# Shaping a nanobody against a transposase surface

How does a nanobody cover a greasy helical surface while also satisfying the polar groups scattered across it? That is the problem posed by this site on a transposase family protein from Hugenholtzia roseola.

Target, possibly one domain of the protein: MDFSLFISQMQDPRRRVGQRYPFDAMMWMIFLSIACGYESSRKMASFCKAQEDLFVRHFKLKHGVPSHVTFHSLLFHLNSHLFCDAF

Starting nanobody: QVQLVESGGGLVQAGGSLRLSCAVSGRAFRNDIMGWFRQAPGKEREFVATIVFNNDYTLYADSVKGRFTISRDTAKNMVFLQMNSLKIEDTALYYCAVARYSPSQSAGHLAFKIYWGQGTQVTVSS

The predicted pose of the binder on its target:
Amino acid sequence: MDFSLFISQMQDPRRRVGQRYPFDAMMWMIFLSIACGYESSRKMASFCKAQEDLFVRHFKLKHGVPSHVTFHSLLFHLNSHLFCDAF
Amino acid sequence: QVQLVESGGGLVQAGGSLRLSCAVSGRAFRNDIMGWFRQAPGKEREFVATIVFNNDYTLYADSVKGRFTISRDTAKNMVFLQMNSLKIEDTALYYCAVARYSPSQSAGHLAFKIYWGQGTQVTVSS
């Protein structure tokens, strides 16, 4: 799981207790969404929902794919500039 | 500075095979995520396959799983996409991309950046 070394250079801004989604899975889903032109939290949620079986299976997600609120919350804490530089 | 150059596209009959190559200029870092994306006319770009450059951790779109294989040659800074059992719906412009962590706390930029190649056309005919 060498993807974790890439993510270890980024601080997870979420609270440690109560996190539903692994940080590395969230960042991977955000990356794929942005790369495919799905650049808002609502579009990211739609992108992941359309491929829910893939992401649930691959990342072993216990709660399905993240909602737009979940993406919005993480992106808010990561700094809104993430979207600007992806363009 | 990262530049990506795709090659290996072309015209092929359905059921055929193609191998795409992506040469990455500059140093590839071991934690780079590399991948192939495609866009057909009138459709949105979709991911095809991704790989962490330094190991075998891969993710494939369901539409290509079992038919396409992503691989890399770390010595040559290259990523490949072997495409077998090609279908007409695989017709698209195929892009190589690299996601790289690039912290810039003073500028407020993204924690990572995505670098794109120019694309290579794959056309599958009946």

All structures and outcomes here are computed from predicted interfaces, not measured. Numbering is sequential along each chain, with no antibody scheme. Mutations are always in the binder, and each trial is compared with the working design, the best so far.

At the start, binder Ile33, Phe37 and Phe47 cover a patch including target Trp28, Phe31 and Leu32, while CDR3 reaches target Phe6 and Met10.

## Trial 1

Val52Ile/Leu110Thr underperforms badly in silico and is dropped. In CDR2, Val52 rests against target Asp2, Phe3 and Trp28, whereas Leu110 in CDR3 has no stable partner. The variant cannot be placed reliably, so crowding by isoleucine is only a guess.

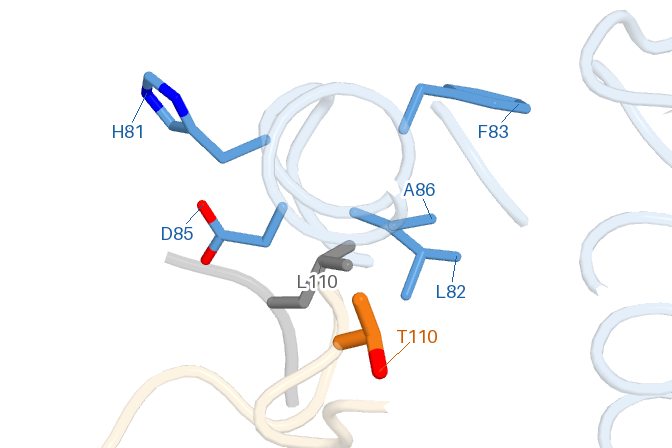
Leu110Thr overlaid on the earlier pose, with the old side chain gray, the new orange, and target residues including His81, Leu82 and Phe83 blue. The close-ups each come from a single predicted structure, whose polar contacts are dashed; a bond that most other predictions lack is treated as absent in the text.

## Trial 2

Tyr101Phe/Gly108Arg is predicted to strengthen binding and becomes the working design. Without its hydroxyl, CDR3 residue 101 keeps target Phe6 and adds Phe3, Met27 and Phe31, plausible company for a nonpolar ring. Arg108 only grazes target Leu78, and binder Phe112 gains target Ile34. Neither mutation is tested alone.

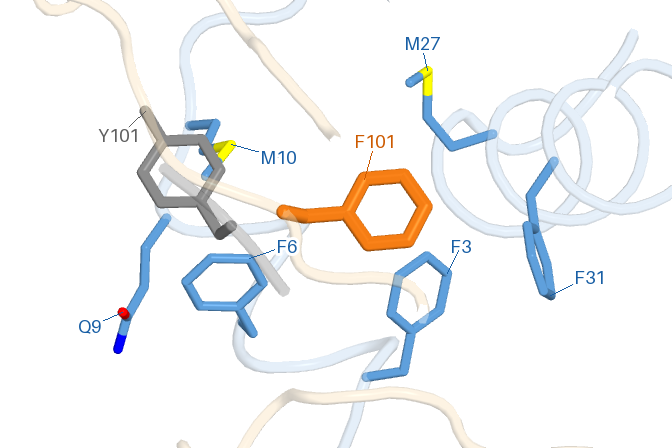
Tyr101Phe among target Phe3, Phe6, Met27 and Phe31.

## Trial 3

Tyr57Asp/Arg108Gly outperforms in silico, and both mutations are kept. In CDR2, Asp57 stays against target Trp28 but gives up tyrosine's packing and hydrogen bond with His58. The restored Gly108 has no lasting contact. The benefit may be indirect: binder Thr50 now hydrogen-bonds to target Trp28, Leu59 reaches target Phe55, and Leu110 meets target Leu78.

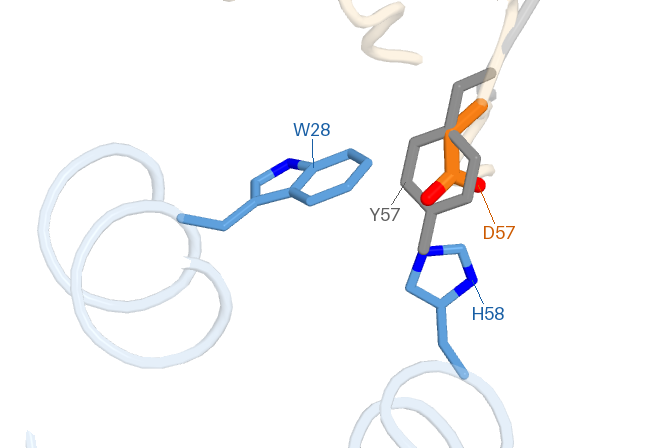
Tyr57Asp beside target Trp28 and His58.

## Trial 4

Thr50Met/Lys113Val is far inferior by the score and is discarded. Methionine lacks the hydroxyl that CDR2's Thr50 offers target Trp28, and valine replaces a CDR3 lysine lying against target Asp85. Either change could explain why no dependable binding mode emerges.

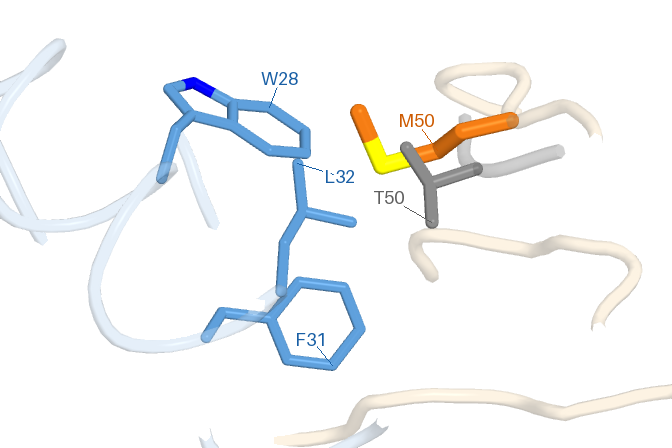
Thr50Met near target Trp28, Phe31 and Leu32.

## Trial 5

Thr50Leu/Asn54Tyr is predicted to bind much more weakly, so the working design stands. The variant's placement is uncertain. Since Asn54 in CDR2 has no regular partner, suspicion falls on losing Thr50's hydrogen bond to target Trp28, although the bulky tyrosine could also disturb the loop.

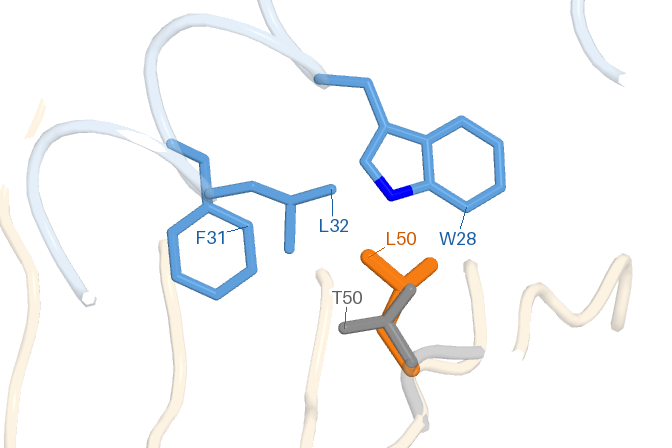
Thr50Leu overlaid on the earlier pose, by target Trp28, Phe31 and Leu32.

## Trial 6

Leu59Thr/Phe112Ser is predicted to diminish binding sharply and is rejected. Leu59 in CDR2 nestles among target Trp28, Leu54, Phe55 and His58, while Phe112 in CDR3 covers target Phe31, Ile34 and Leu82. Smaller polar residues probably strip hydrophobic contact from both patches, and no convincing complex is modelled.

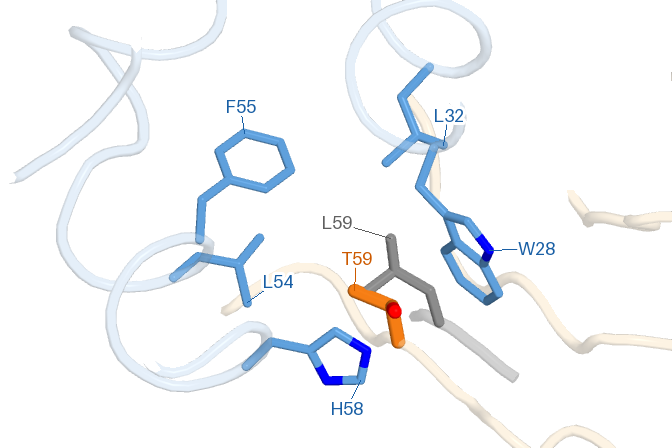
Leu59Thr amid target Trp28, Leu54, Phe55 and His58.

## Trial 7

Asn31Tyr/Ser104His/Lys113Met leaves predicted binding about the same and is not adopted. Positions 31 in CDR1 and 104 in CDR3 make no consistent contact before or after. Met113 loses lysine's contact with target Asp85, suggesting that it is dispensable. Meanwhile binder Phe112 gains target Met27, and Leu110 leaves target Met10.

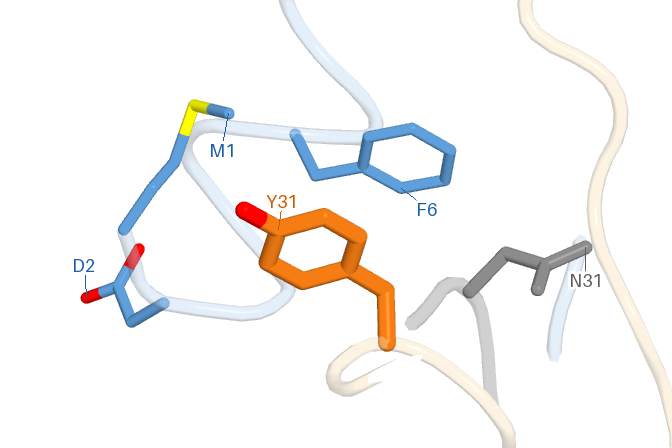
Asn31Tyr near target Met1, Asp2 and Phe6, with the old binder overlaid on the new pose.

## Trial 8

Thr50Val/Val52Met/Phe101Arg underperforms in silico and is set aside. Valine resembles threonine in shape but cannot make its hydrogen bond to target Trp28, which Met52 still touches. Arg101 abandons the ring's contacts with target Phe3, Met10 and Met27, and the binder shifts. A charge probably suits that nonpolar patch poorly, but the effects cannot be separated.

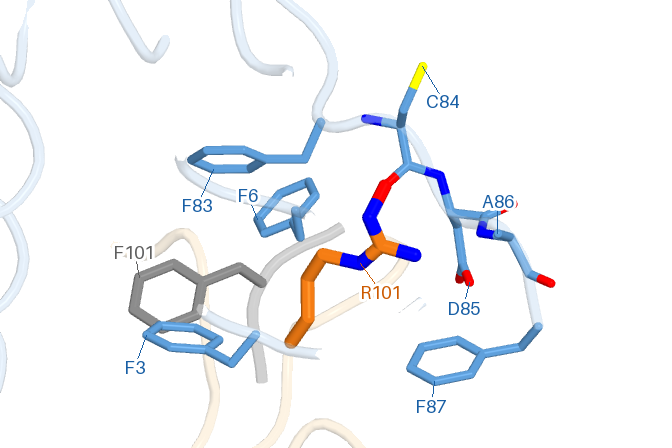
Phe101Arg with target Phe3, Phe6 and Phe83 through Phe87.

## Trial 9

With Thr50Ile/Leu59Ser/Ile114Tyr, predicted binding weakens greatly, and nothing carries forward. The set removes Thr50's hydroxyl, shortens Leu59 beside target Trp28, and enlarges a CDR3 residue fitted against target Phe31, Ile34 and Ala35. Lacking a trustworthy structure, any of these could be responsible.

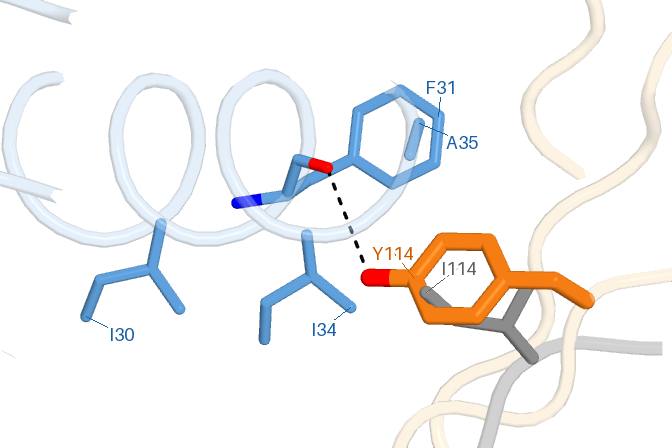
Ile114Tyr against target Phe31, Ile34 and Ala35.

## Trial 10

Ala99Leu/Phe101Tyr/Phe112Ala is predicted to boost binding and gives the new working design. The binder shifts as bulk moves within CDR3. Leu99 spans target Met27 and Phe31, where alanine reached only Phe31. Ala112 releases target Phe31 and Ile34 but keeps Leu82, perhaps making room for the leucine.

Tyr101 now lies on target Phe23 and Met27 and hydrogen-bonds to Asp24, so the hydroxyl removed in trial 2 appears to have found a use. Binder Ala97 also gains target Phe31, and Leu110 trades target Met10 for Phe23. The credit belongs to the combination.

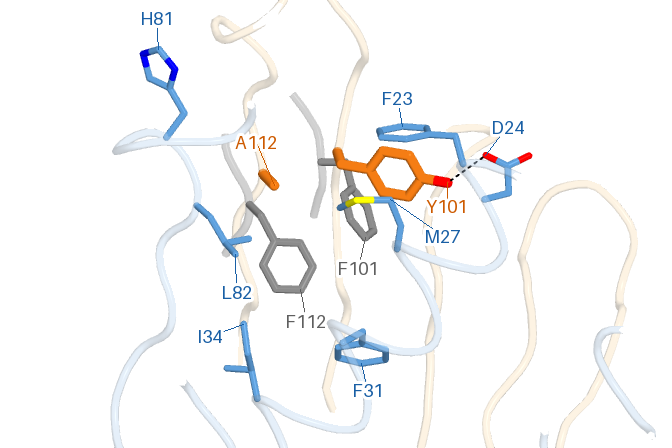
Phe112Ala and Phe101Tyr with target Phe23, Asp24, Met27, Phe31 and Leu82.

## Trial 11

Leu99Ala/His109Gly is inferior by the score and is dropped. Ala99 keeps target Phe31 but loses Met27, and in the altered pose binder Tyr101 parts from target Phe23 and Asp24. His109 in CDR3 only brushes target His77 and His81, so the missing leucine is the likelier cause.

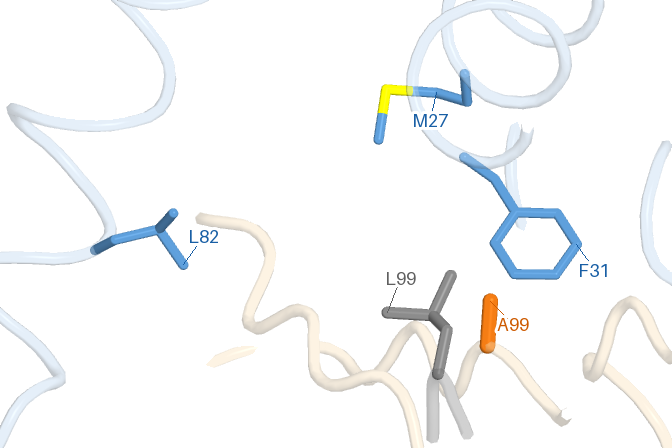
Leu99Ala beside target Met27, Phe31 and Leu82.

## Trial 12

His109Gly/Leu110Ile/Ala112Phe roughly ties in silico, leaving the working design in place. Gly109 remains peripheral as the binder repositions. Ile110 keeps target Leu78 but swaps Phe23 and Met27 for Phe3, while Phe112 exchanges target Leu82 for Met27 and Ile34. These hydrophobic trades seem to cancel.

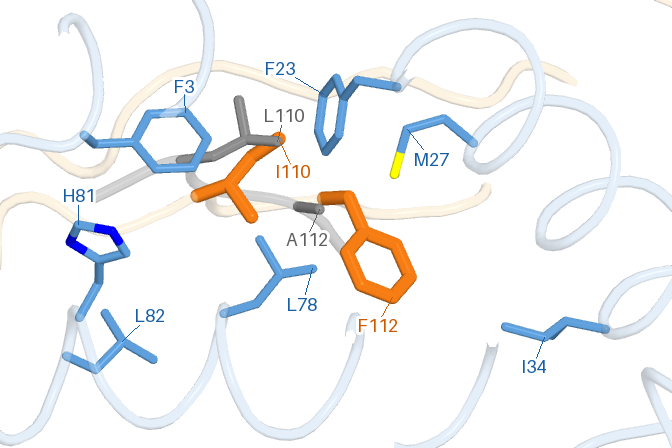
Leu110Ile and Ala112Phe among target Phe3, Phe23, Met27, Ile34 and Leu78.

## Trial 13

Gly108Ser/Ala112Phe makes little difference to predicted binding and is not retained. Ser108 finds no steady partner. Phe112 adds target Met27, Ile34 and Leu78 while holding Leu82. The contacts do not explain why this extra packing earns nothing.

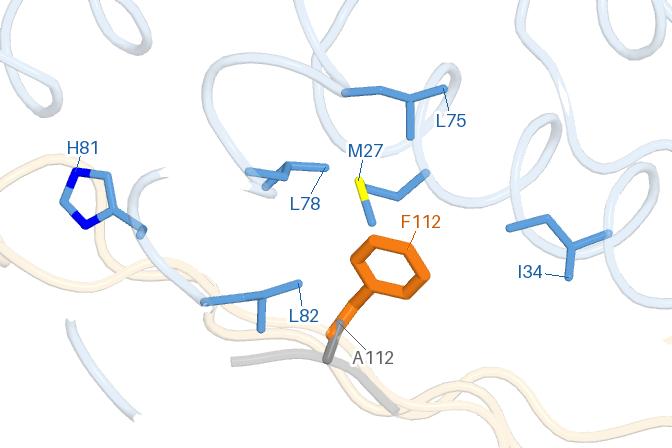
Ala112Phe with target Met27, Ile34, Leu78 and Leu82.

## Trial 14

Ile33Pro/Tyr101Gln is predicted to weaken binding severely and is rejected. In CDR1, residue 33 leaves target Trp28 and Phe31 for Phe3. Residue 101 moves from target Phe23, Asp24 and Met27 to Met1 and Phe6. Binder Thr50 loses its hydrogen bond to target Trp28, and Leu59 its packing there. Proline's backbone restraint, the missing ring, or both may unseat the binder.

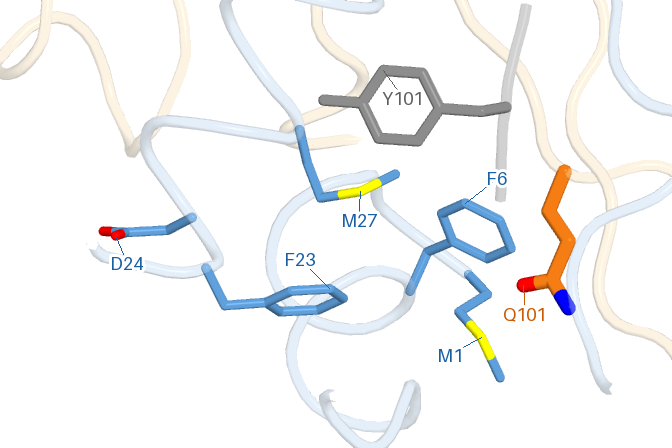
Tyr101Gln with target Met1, Phe6, Phe23, Asp24 and Met27.

## Trial 15

Leu110Ile/Ala112Phe comes out about level by the score and is not kept. Ile110 touches target Phe3, Phe23 and Leu78 and forms backbone hydrogen bonds with target His77 and Asn79. Phe112 leaves target Leu82 for Met27, Ile30, Ile34 and Leu78. The similar outcome in trial 12 suggests that His109Gly matters little there.

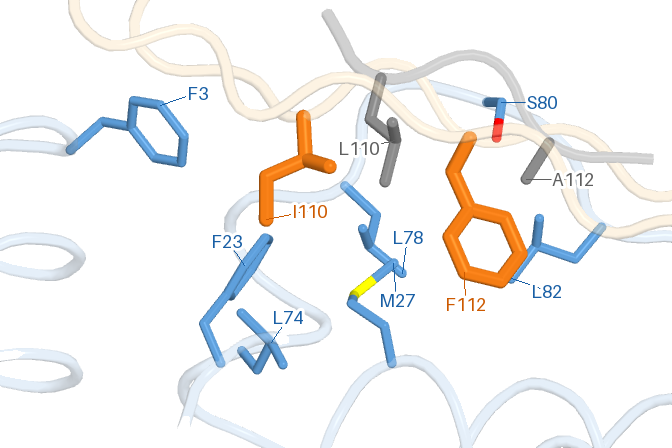
Leu110Ile and Ala112Phe near target Phe3, Phe23, Met27 and Leu78.

## Trial 16

For Gly108Tyr/Leu110Val, predicted binding is essentially unchanged, as is the working design. Tyr108 makes no persistent contact. Val110 retains target Phe23 and Leu78, replaces Met27 with Ile7, and pairs its backbone with that of target Asn79. This position seems to accept several aliphatic shapes.

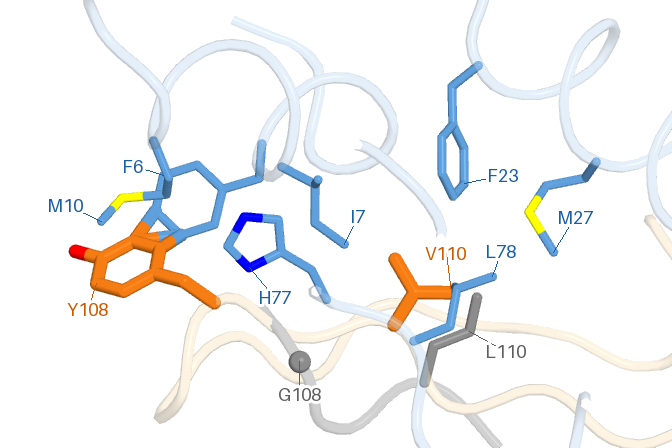
Leu110Val and Gly108Tyr with target Ile7, Phe23, Met27 and Leu78.

## Trial 17

Leu99Ala/His109Gly/Leu110Ile underperforms heavily in silico and is discarded. The pose changes, residue 99 loses target Met27, and Tyr101 again separates from target Phe23 and Asp24. Ile110 holds target Phe23 and gains Met10 but loses Met27 and Leu78. Trial 12 tolerates the same changes at 109 and 110, albeit with Phe112, which again points toward the loss of Leu99.

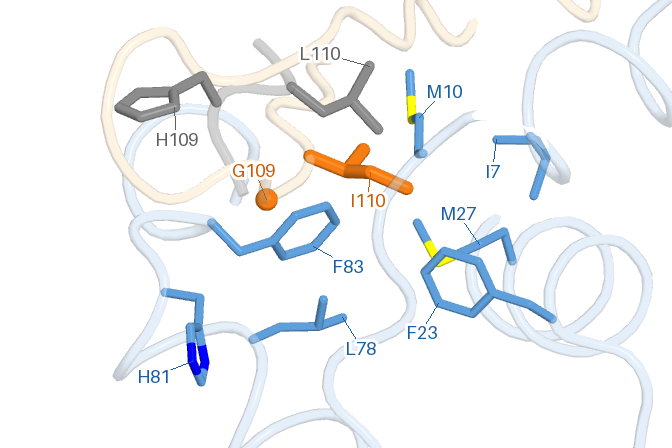
Leu110Ile and His109Gly near target Met10, Phe23, Met27, Leu78 and His81.

## The resulting design

The best design comes from trial 10 and is predicted to bind far more tightly than the start, with a confidently modelled interface. Its net mutations are Tyr57Asp/Ala99Leu/Phe112Ala.

Final sequence: QVQLVESGGGLVQAGGSLRLSCAVSGRAFRNDIMGWFRQAPGKEREFVATIVFNNDDTLYADSVKGRFTISRDTAKNMVFLQMNSLKIEDTALYYCAVLRYSPSQSAGHLAAKIYWGQGTQVTVSS

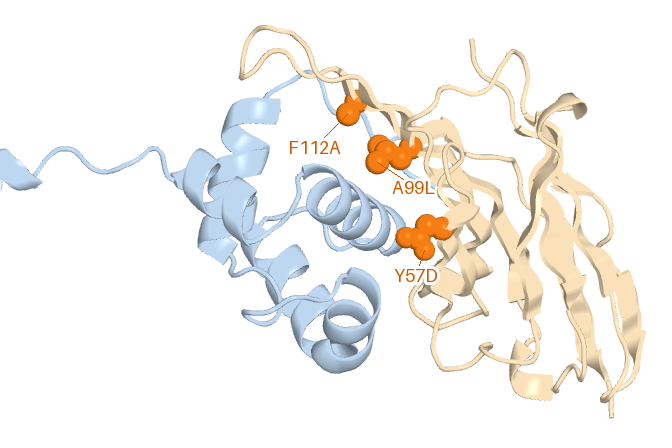
The final complex, with the target pale blue, the binder pale orange, and side chains that differ from the start as orange spheres.

## What this target wants

The predictions favor hydrophobic cover over target Met27, Trp28 and Phe31, supplied by binder Ile33, Val52, Leu59, Leu99 and Ile114. Framework Phe37 and Phe47 extend that cover, while binder Glu44 hydrogen-bonds to target Tyr38 and Asp62 forms a salt bridge with target Arg57, though these framework positions are untested.

Hydroxyls are favored where they have partners: binder Thr50 with target Trp28, and Tyr101 with target Asp24, apparently helped by Leu99. In that setting, binder position 110 accepts leucine, isoleucine or valine, and 112 alanine or phenylalanine. Extra bulk at 108 brings no evident gain.

The changes to avoid, all tested only in combinations, are replacing Thr50 with a nonpolar residue, shrinking Leu99, making Leu59 small and polar, putting proline at 33, and exchanging the ring at 101 for a flexible polar or charged side chain.